Student: The target is an RNA-binding protein from a Candidatus Diapherotrites archaeon.

Target sequence: MCKVLVGKIVAIDGEFAIVDFRIAQKKAINKIANARLNDFVMVKGNLILEVLEKRQGKEMIEAQLQLARTEKKAKKKA

Starting binder sequence: SPEEEEEDEELRELFFRALKKLLKEADPKDRRLVFIIFFAIMNGNSFSEIAALLEQFEKRTKSEQLKKRIRALLKAIRAAQ

Structure prediction before any mutation:
């Protein structure tokens, strides 16, 4: 199943956009959402699904990062 | 196992709907924890990990309504195991 991530649009390139998830950047399809530069967006796989309000987007990115740190601590060899 | 994946997905959808209600009712200071739980569910963290986050949320909130919703979610996890 494709993971869902939240990031910020840092570049627009035709029907694609570059999304900054803080730890990585990915090219994603912008054809449906038509997000603009500096928008916060929800991405599933390589598809931008929707534009989020700025405050909500920032909060979700921080939560996403906090969860990633928690997973690193709990992970182990399992 | 395909059957376990289908059951997990149904439970995750139930939780997603319940999380929407939690997000609307949560105090601003608790919103980050709600989003952490949202991402844990959406990204396939184990229900044991999700339960731990829900217990943290229950302990932190002062709202009895939120506590009741969280307890219902924890009960649903236990019933699914």
């Amino acid at each position: 199943m494709c993971k869902v991530l939240v990031g910020k649009i840092v570049a627009i390139d035709g029907e694609f956009a570059i999304v900054d998830f803080r730890i990585a950047q990915k090219k994603a399809i912008n054809k449906i959402a038509n997000a603009r530069l500096n928008d916060f967006v929800m991405v599933k796989g390589n598809l931008i699904l929707e534009v989020l309000e700025k405050r909500q987007g920032k909060e979700m990115i921080e939560a996403q990062l906090q969860l990633a740190r928690t997973e690193k601590k709990a992970k182990k060899k399992a | 196992s395909p059957e376990e994946e289908e059951e997990d997905e149904e439970l995750r959808e139930l939780f997603f709907r319940a999380l929407k209600k939690l997000l609307k009712e949560a105090d601003p200071k608790d919103r980050r924890l709600v989003f952490i739980i949202f991402f844990a569910i959406m990204n396939g963290n184990s229900f044991s990990e999700i339960a731990a986050l829900l217990e943290q949320f229950e302990k932190r909130t002062k709202s009895e309504q939120l506590k009741k919703r969280i307890r219902a979610l924890l009960k649903a996890i236990r019933a699914a195991q």

All the structures and binding effects we discuss are computed, not measured.

What does F38L do to the binder?

Tutor: Predicted binding is weaker. F38, on the binder's second helix, rests against the target's M60, and with leucine there the model cannot place the binder reliably. The smaller side chain may fall short of that methionine. We keep the starting design.

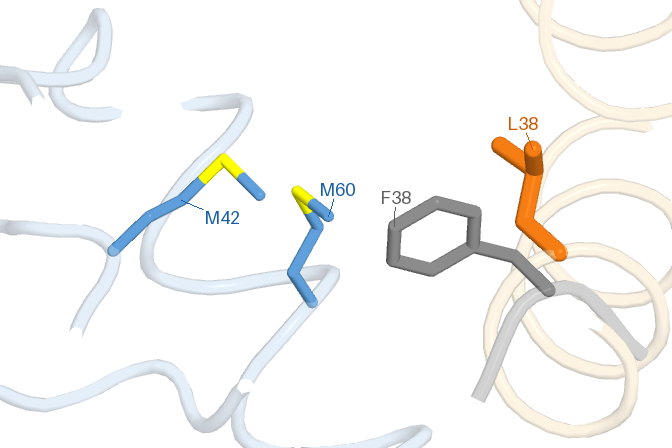
F38L near the target's M42 and M60, with the old side chain in gray, the new one in orange and target residues in blue. In every panel, a dashed line is a polar contact in that particular model; only those that persist from model to model count as bonds in the text.

Student: What about L33N/F35Y/I36T, all on that helix?

Tutor: This variant ranks better and becomes the best design so far. Y35 keeps the phenylalanine's contacts with the target's E59 and M60 and adds a hydrogen bond to Q56, as a hydroxyl-bearing ring can. T36 still lies against the target's L67 but gives up the isoleucine's packing with A63 and Q66. N33 grazes the target's Q66, where leucine had no lasting contact. Polar groups may suit these glutamines, but no single substitution can be credited.

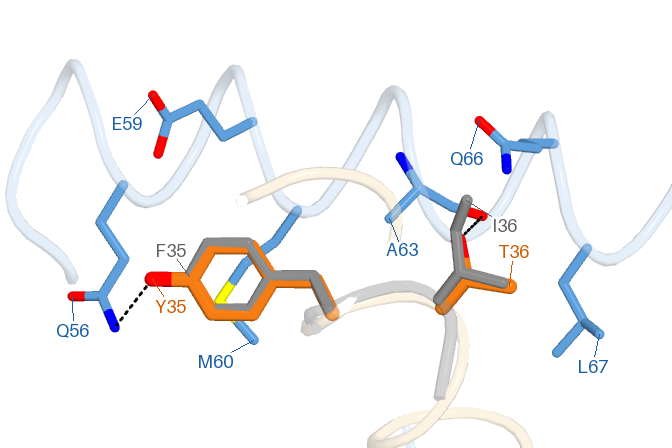
F35Y and I36T with the target's Q56, E59, M60, A63, Q66 and L67.

Student: And R60K, on the binder's third helix?

Tutor: It is predicted to be tolerated, with the ranking about the same. The arginine only brushes the target's Q66, and lysine keeps the positive charge but loses that touch. R60 stays.

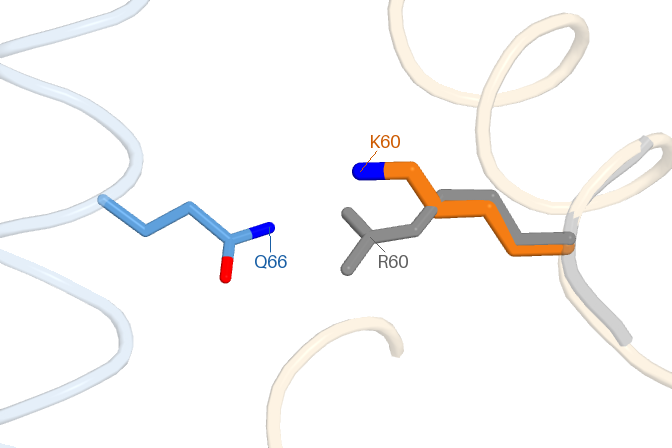
R60K with the target's Q66.

Student: What happens with R60A?

Tutor: Again, predicted binding is essentially unchanged. Alanine has neither the charge nor the contact with the target's Q66. Taken with the lysine result, this suggests that the binder's position 60 contributes little to the interface. The substitution is not kept.

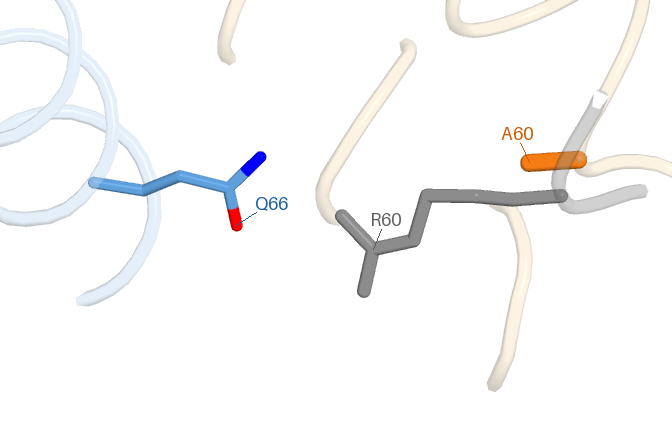
R60A beside the target's Q66.

Student: How does N45L fare, in the loop after the second helix?

Tutor: The calculation favors it, so it joins the best design so far. The asparagine makes a hydrogen bond to the target's E71, whereas leucine lightly touches both L67 and E71. An exposed hydrogen bond may be worth little because water competes for it, and leucine could extend the nonpolar cover around L67. Such faint contacts explain the gain only in part.

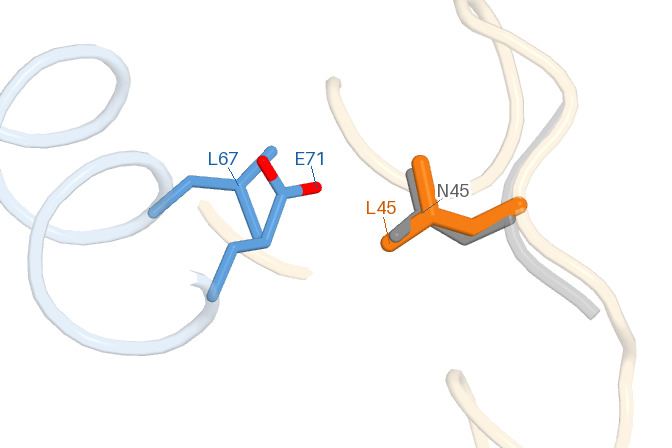
N45L with the target's L67 and E71.

Student: What does the calculation make of T36R?

Tutor: Predicted binding is far weaker. In the best design so far, T36 hydrogen-bonds to the backbone of the target's A63 and sits against L67. With arginine, no dependable arrangement of the complex emerges. A long, charged side chain probably cannot fit so close to the target's helix. Threonine stays.

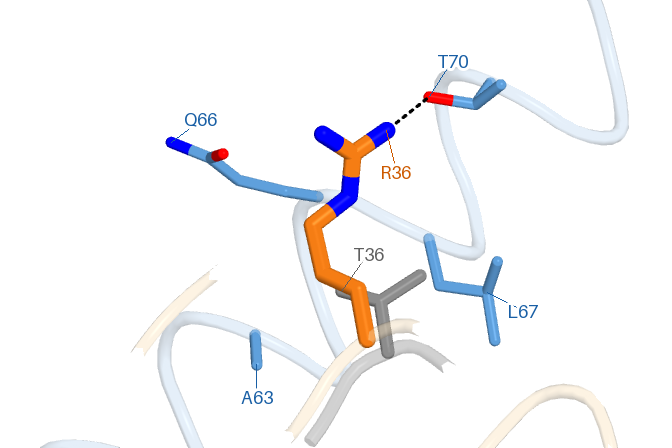
T36R among the target's A63, Q66, L67 and T70.

Student: And T36A?

Tutor: It ranks worse, though the drop is smaller than with arginine. Alanine cannot make the side-chain hydrogen bond and only skims the target's A63 and L67. The binder's R31 also loses its packing against the target's E59. I infer that this site needs some bulk without much length, and may benefit from a hydroxyl. We retain T36.

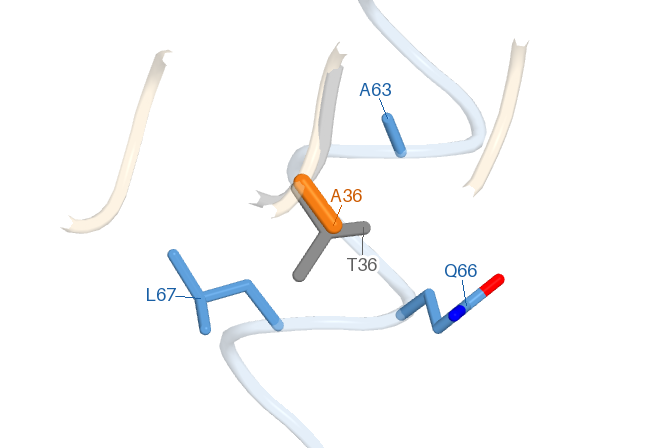
T36A with the target's A63, Q66 and L67.

Student: What is the outcome of F39L, on the second helix?

Tutor: It is predicted to strengthen binding greatly, and we carry it forward. The phenylalanine contacts the target's V4 and V6 on the strand side, plus M60, A63 and Q64 on the helix. Leucine keeps only the helix contacts. Meanwhile the binder's N43 gains packing against the target's V4, and Y35 loses its hydrogen bond to Q56. Perhaps the ring is too bulky here and leucine lets the neighboring residues settle more closely. Touching more of the target does not guarantee a better fit.

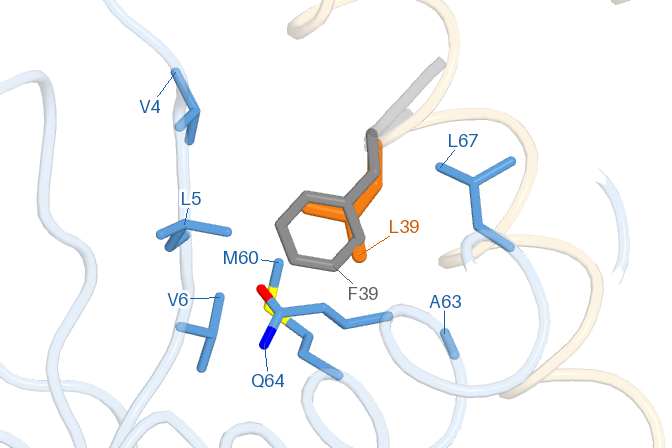
F39L with the target's V4, V6, M60, A63 and Q64 among the surrounding residues.

Student: How about N43G?

Tutor: This one is strongly disfavored by the calculation. N43, at the end of the binder's second helix, nestles against the target's K3 and V4 and hydrogen-bonds to the V4 backbone. Glycine has no side chain for either job and can also loosen a helix. The binder's placement becomes uncertain, which suggests that the asparagine is an anchor. It stays.

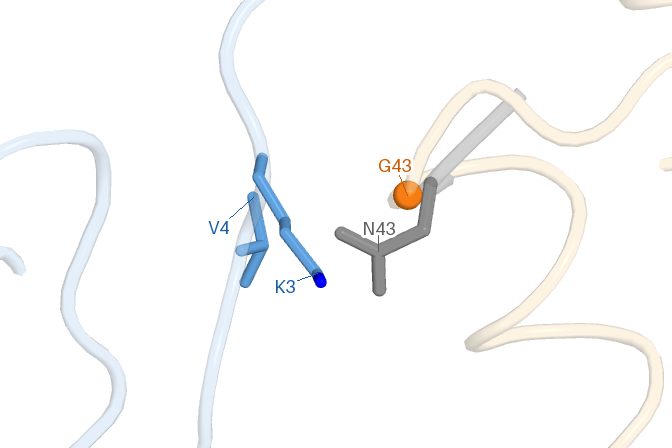
N43G next to the target's K3 and V4.

Student: What comes of Y35R/M42N/N43W?

Tutor: The variant ranks far worse and is dropped. Beforehand, Y35 lies across the target's Q56, E59 and M60, the binder's M42 meets the target's V4, and N43 holds the V4 backbone. Afterward, the model gives no trustworthy complex to inspect. Arginine replaces a flat ring with a flexible charge, asparagine puts a polar group by a valine, and tryptophan may crowd the anchor site. Any of these could be responsible.

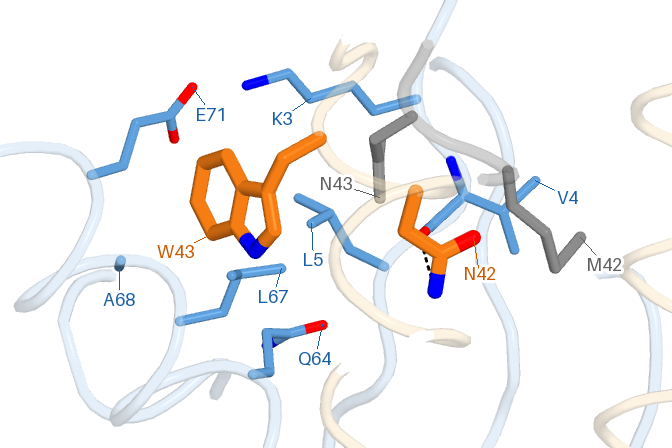
N43W and M42N in the binder, with target residues including K3, V4, Q64 and L67.

Student: And N33S/T36D/L53F?

Tutor: Predicted binding is much weaker. In the best design so far, N33 and T36 now both hydrogen-bond to the target's Q66, T36 also touches L67, and L53 on the third helix leans on the target's T70. The variant has no reliable bound position. Serine may be too short, aspartate may bury a charge beside L67, and phenylalanine may be too large, but their effects cannot be separated. None is kept.

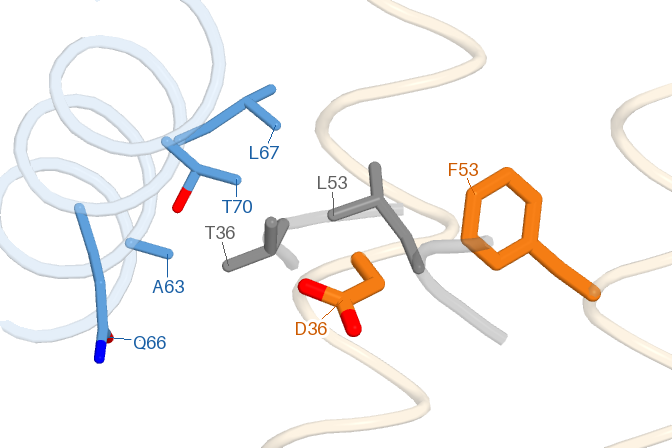
T36D and L53F with the target's A63, Q66, L67 and T70.

Student: What does N43S do?

Tutor: It is predicted to be very damaging. Serine still touches the target's K3 and hydrogen-bonds to the V4 backbone, but it loses the asparagine's packing against V4. So that hydrogen bond alone seems insufficient. Both serine and glycine point to a need for enough side chain to fill the site, although the lost contact looks modest for so large a drop. N43 remains.

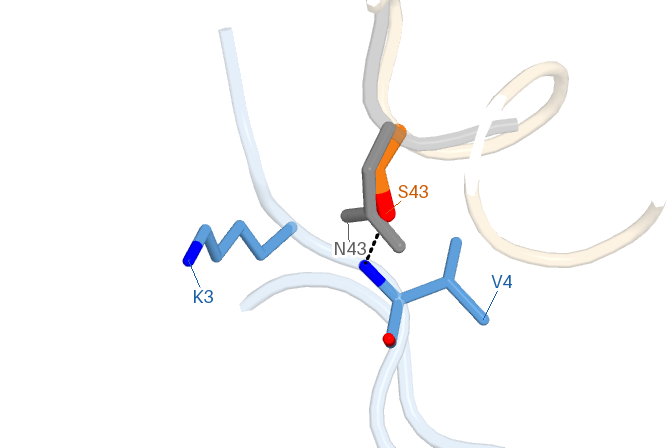
N43S with the target's K3 and V4.

Student: How does R31F/Y35E/L45M compare with the best design so far?

Tutor: It ranks far worse, so we leave it behind. R31 lies against the target's E59 and forms a salt bridge with it, despite the like charge of the target's R55 nearby. Y35 covers the target's Q56, E59 and M60, and L45 grazes L67 and E71. With the substitutions, the model is unsure where the binder sits. Losing the salt bridge while putting a negative charge near E59 is a plausible cause, though methionine's part is unknown.

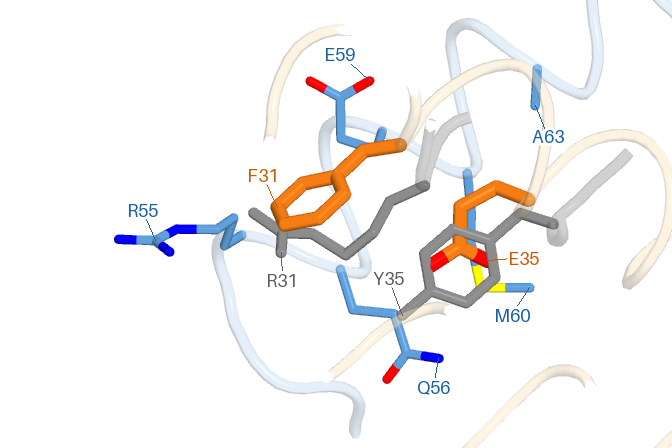
Y35E and R31F with the target's R55, Q56, E59, M60 and A63.

Student: What about P28S/R32L/E49M?

Tutor: This combination is predicted to be advantageous and becomes the best design so far. On the second helix, L32 keeps the arginine's contacts with the target's E62 and A63 and adds Q66. S28 loses the proline's faint touch on the target's E59. On the third helix, M49 just reaches the target's T70 and A74, where glutamate had no consistent contact. Extra nonpolar cover along the target's helix could explain the gain, but the substitutions are only tested together.

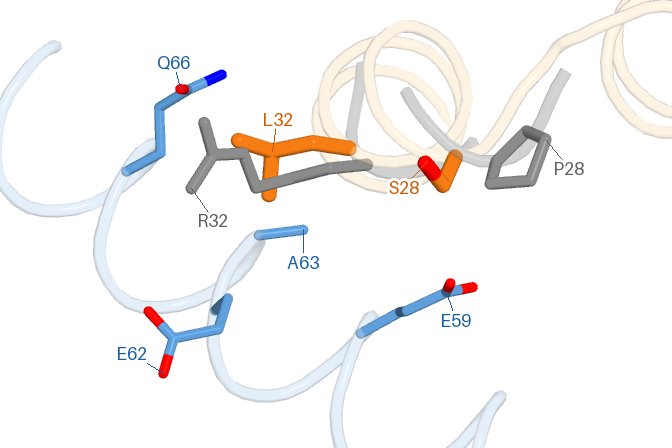
R32L and P28S with the target's E59, E62, A63 and Q66.

Student: And I77V, on the binder's fourth helix?

Tutor: The calculation shows no real preference. Neither isoleucine nor valine makes lasting contact with the target, so this conservative trim has little to alter at the interface. We keep I77.

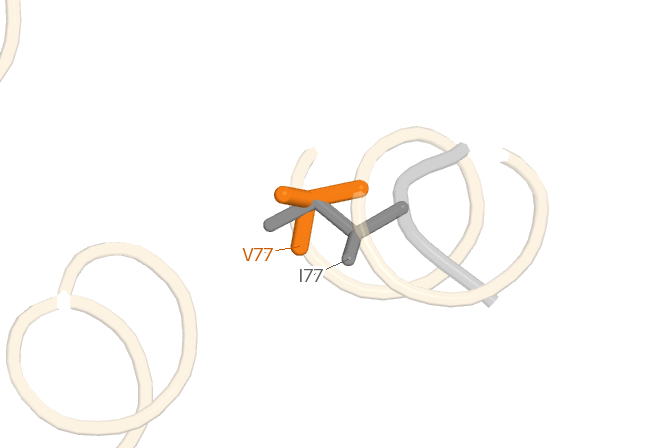
I77V, with no target residue close enough to be drawn.

Student: What is the effect of L53S?

Tutor: It is predicted to weaken binding. Leucine rests against the target's T70, and the small, polar serine no longer does. Elsewhere, the binder's M42 loses contact with the target's M42. L53 may therefore both cover T70 and help hold the binder's helices in position, and it stays.

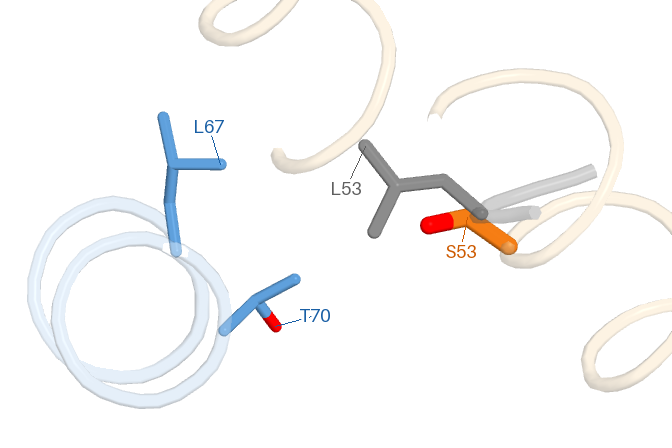
L53S with the target's L67 and T70.

Student: Which design is best overall?

Tutor: The one carrying P28S/R32L/L33N/F35Y/I36T/F39L/N45L/E49M. It ranks far better than the start, and its interface is predicted with confidence.

Final binder sequence: SPEEEEEDEELRELFFRALKKLLKEADSKDRLNVYTIFLAIMNGLSFSMIAALLEQFEKRTKSEQLKKRIRALLKAIRAAQ

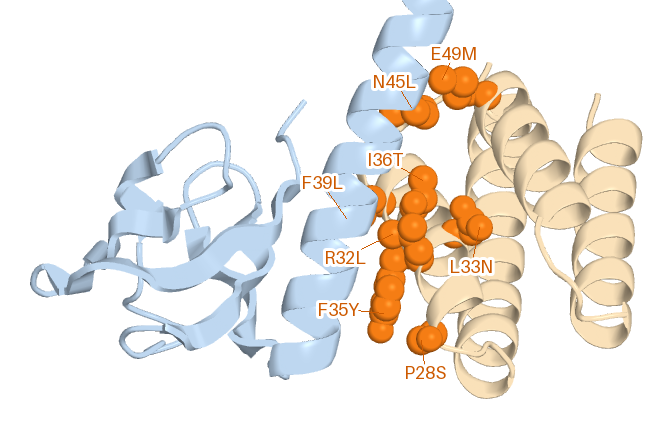
The whole final complex, with the target in pale blue, the binder in pale orange and side chains that differ from the start as orange spheres.

Student: So what does this target want from a binder?

Tutor: The predictions favor a helix laid along the target's helix around M60, A63 and L67, reaching across to the strand at V4. At the center, they strongly prefer leucine to phenylalanine at binder position 39. They favor a compact threonine at 36, against the target's L67 and Q66, and asparagine at 43, which both fits against V4 and bonds to its backbone. Phenylalanine is preferred to leucine at 38, although it is not among the final design's main contacts.

Around this center, leucines are favored at binder positions 45 and 53, by the target's E71 and T70. The binder's L32, A40 and M42 add nonpolar contact, Y35 lays a ring over the target's E59 and M60, and R31 and N33 supply polar partners for E59 and Q66. None of these six is tested alone, so their roles are less certain. Binder positions 60 and 77 tolerate the substitutions tried.

The calculation argues against arginine or alanine at 36, glycine or serine at 43, and serine at 53. Acidic side chains at 35 or 36 also look risky, though that evidence comes only from combined substitutions.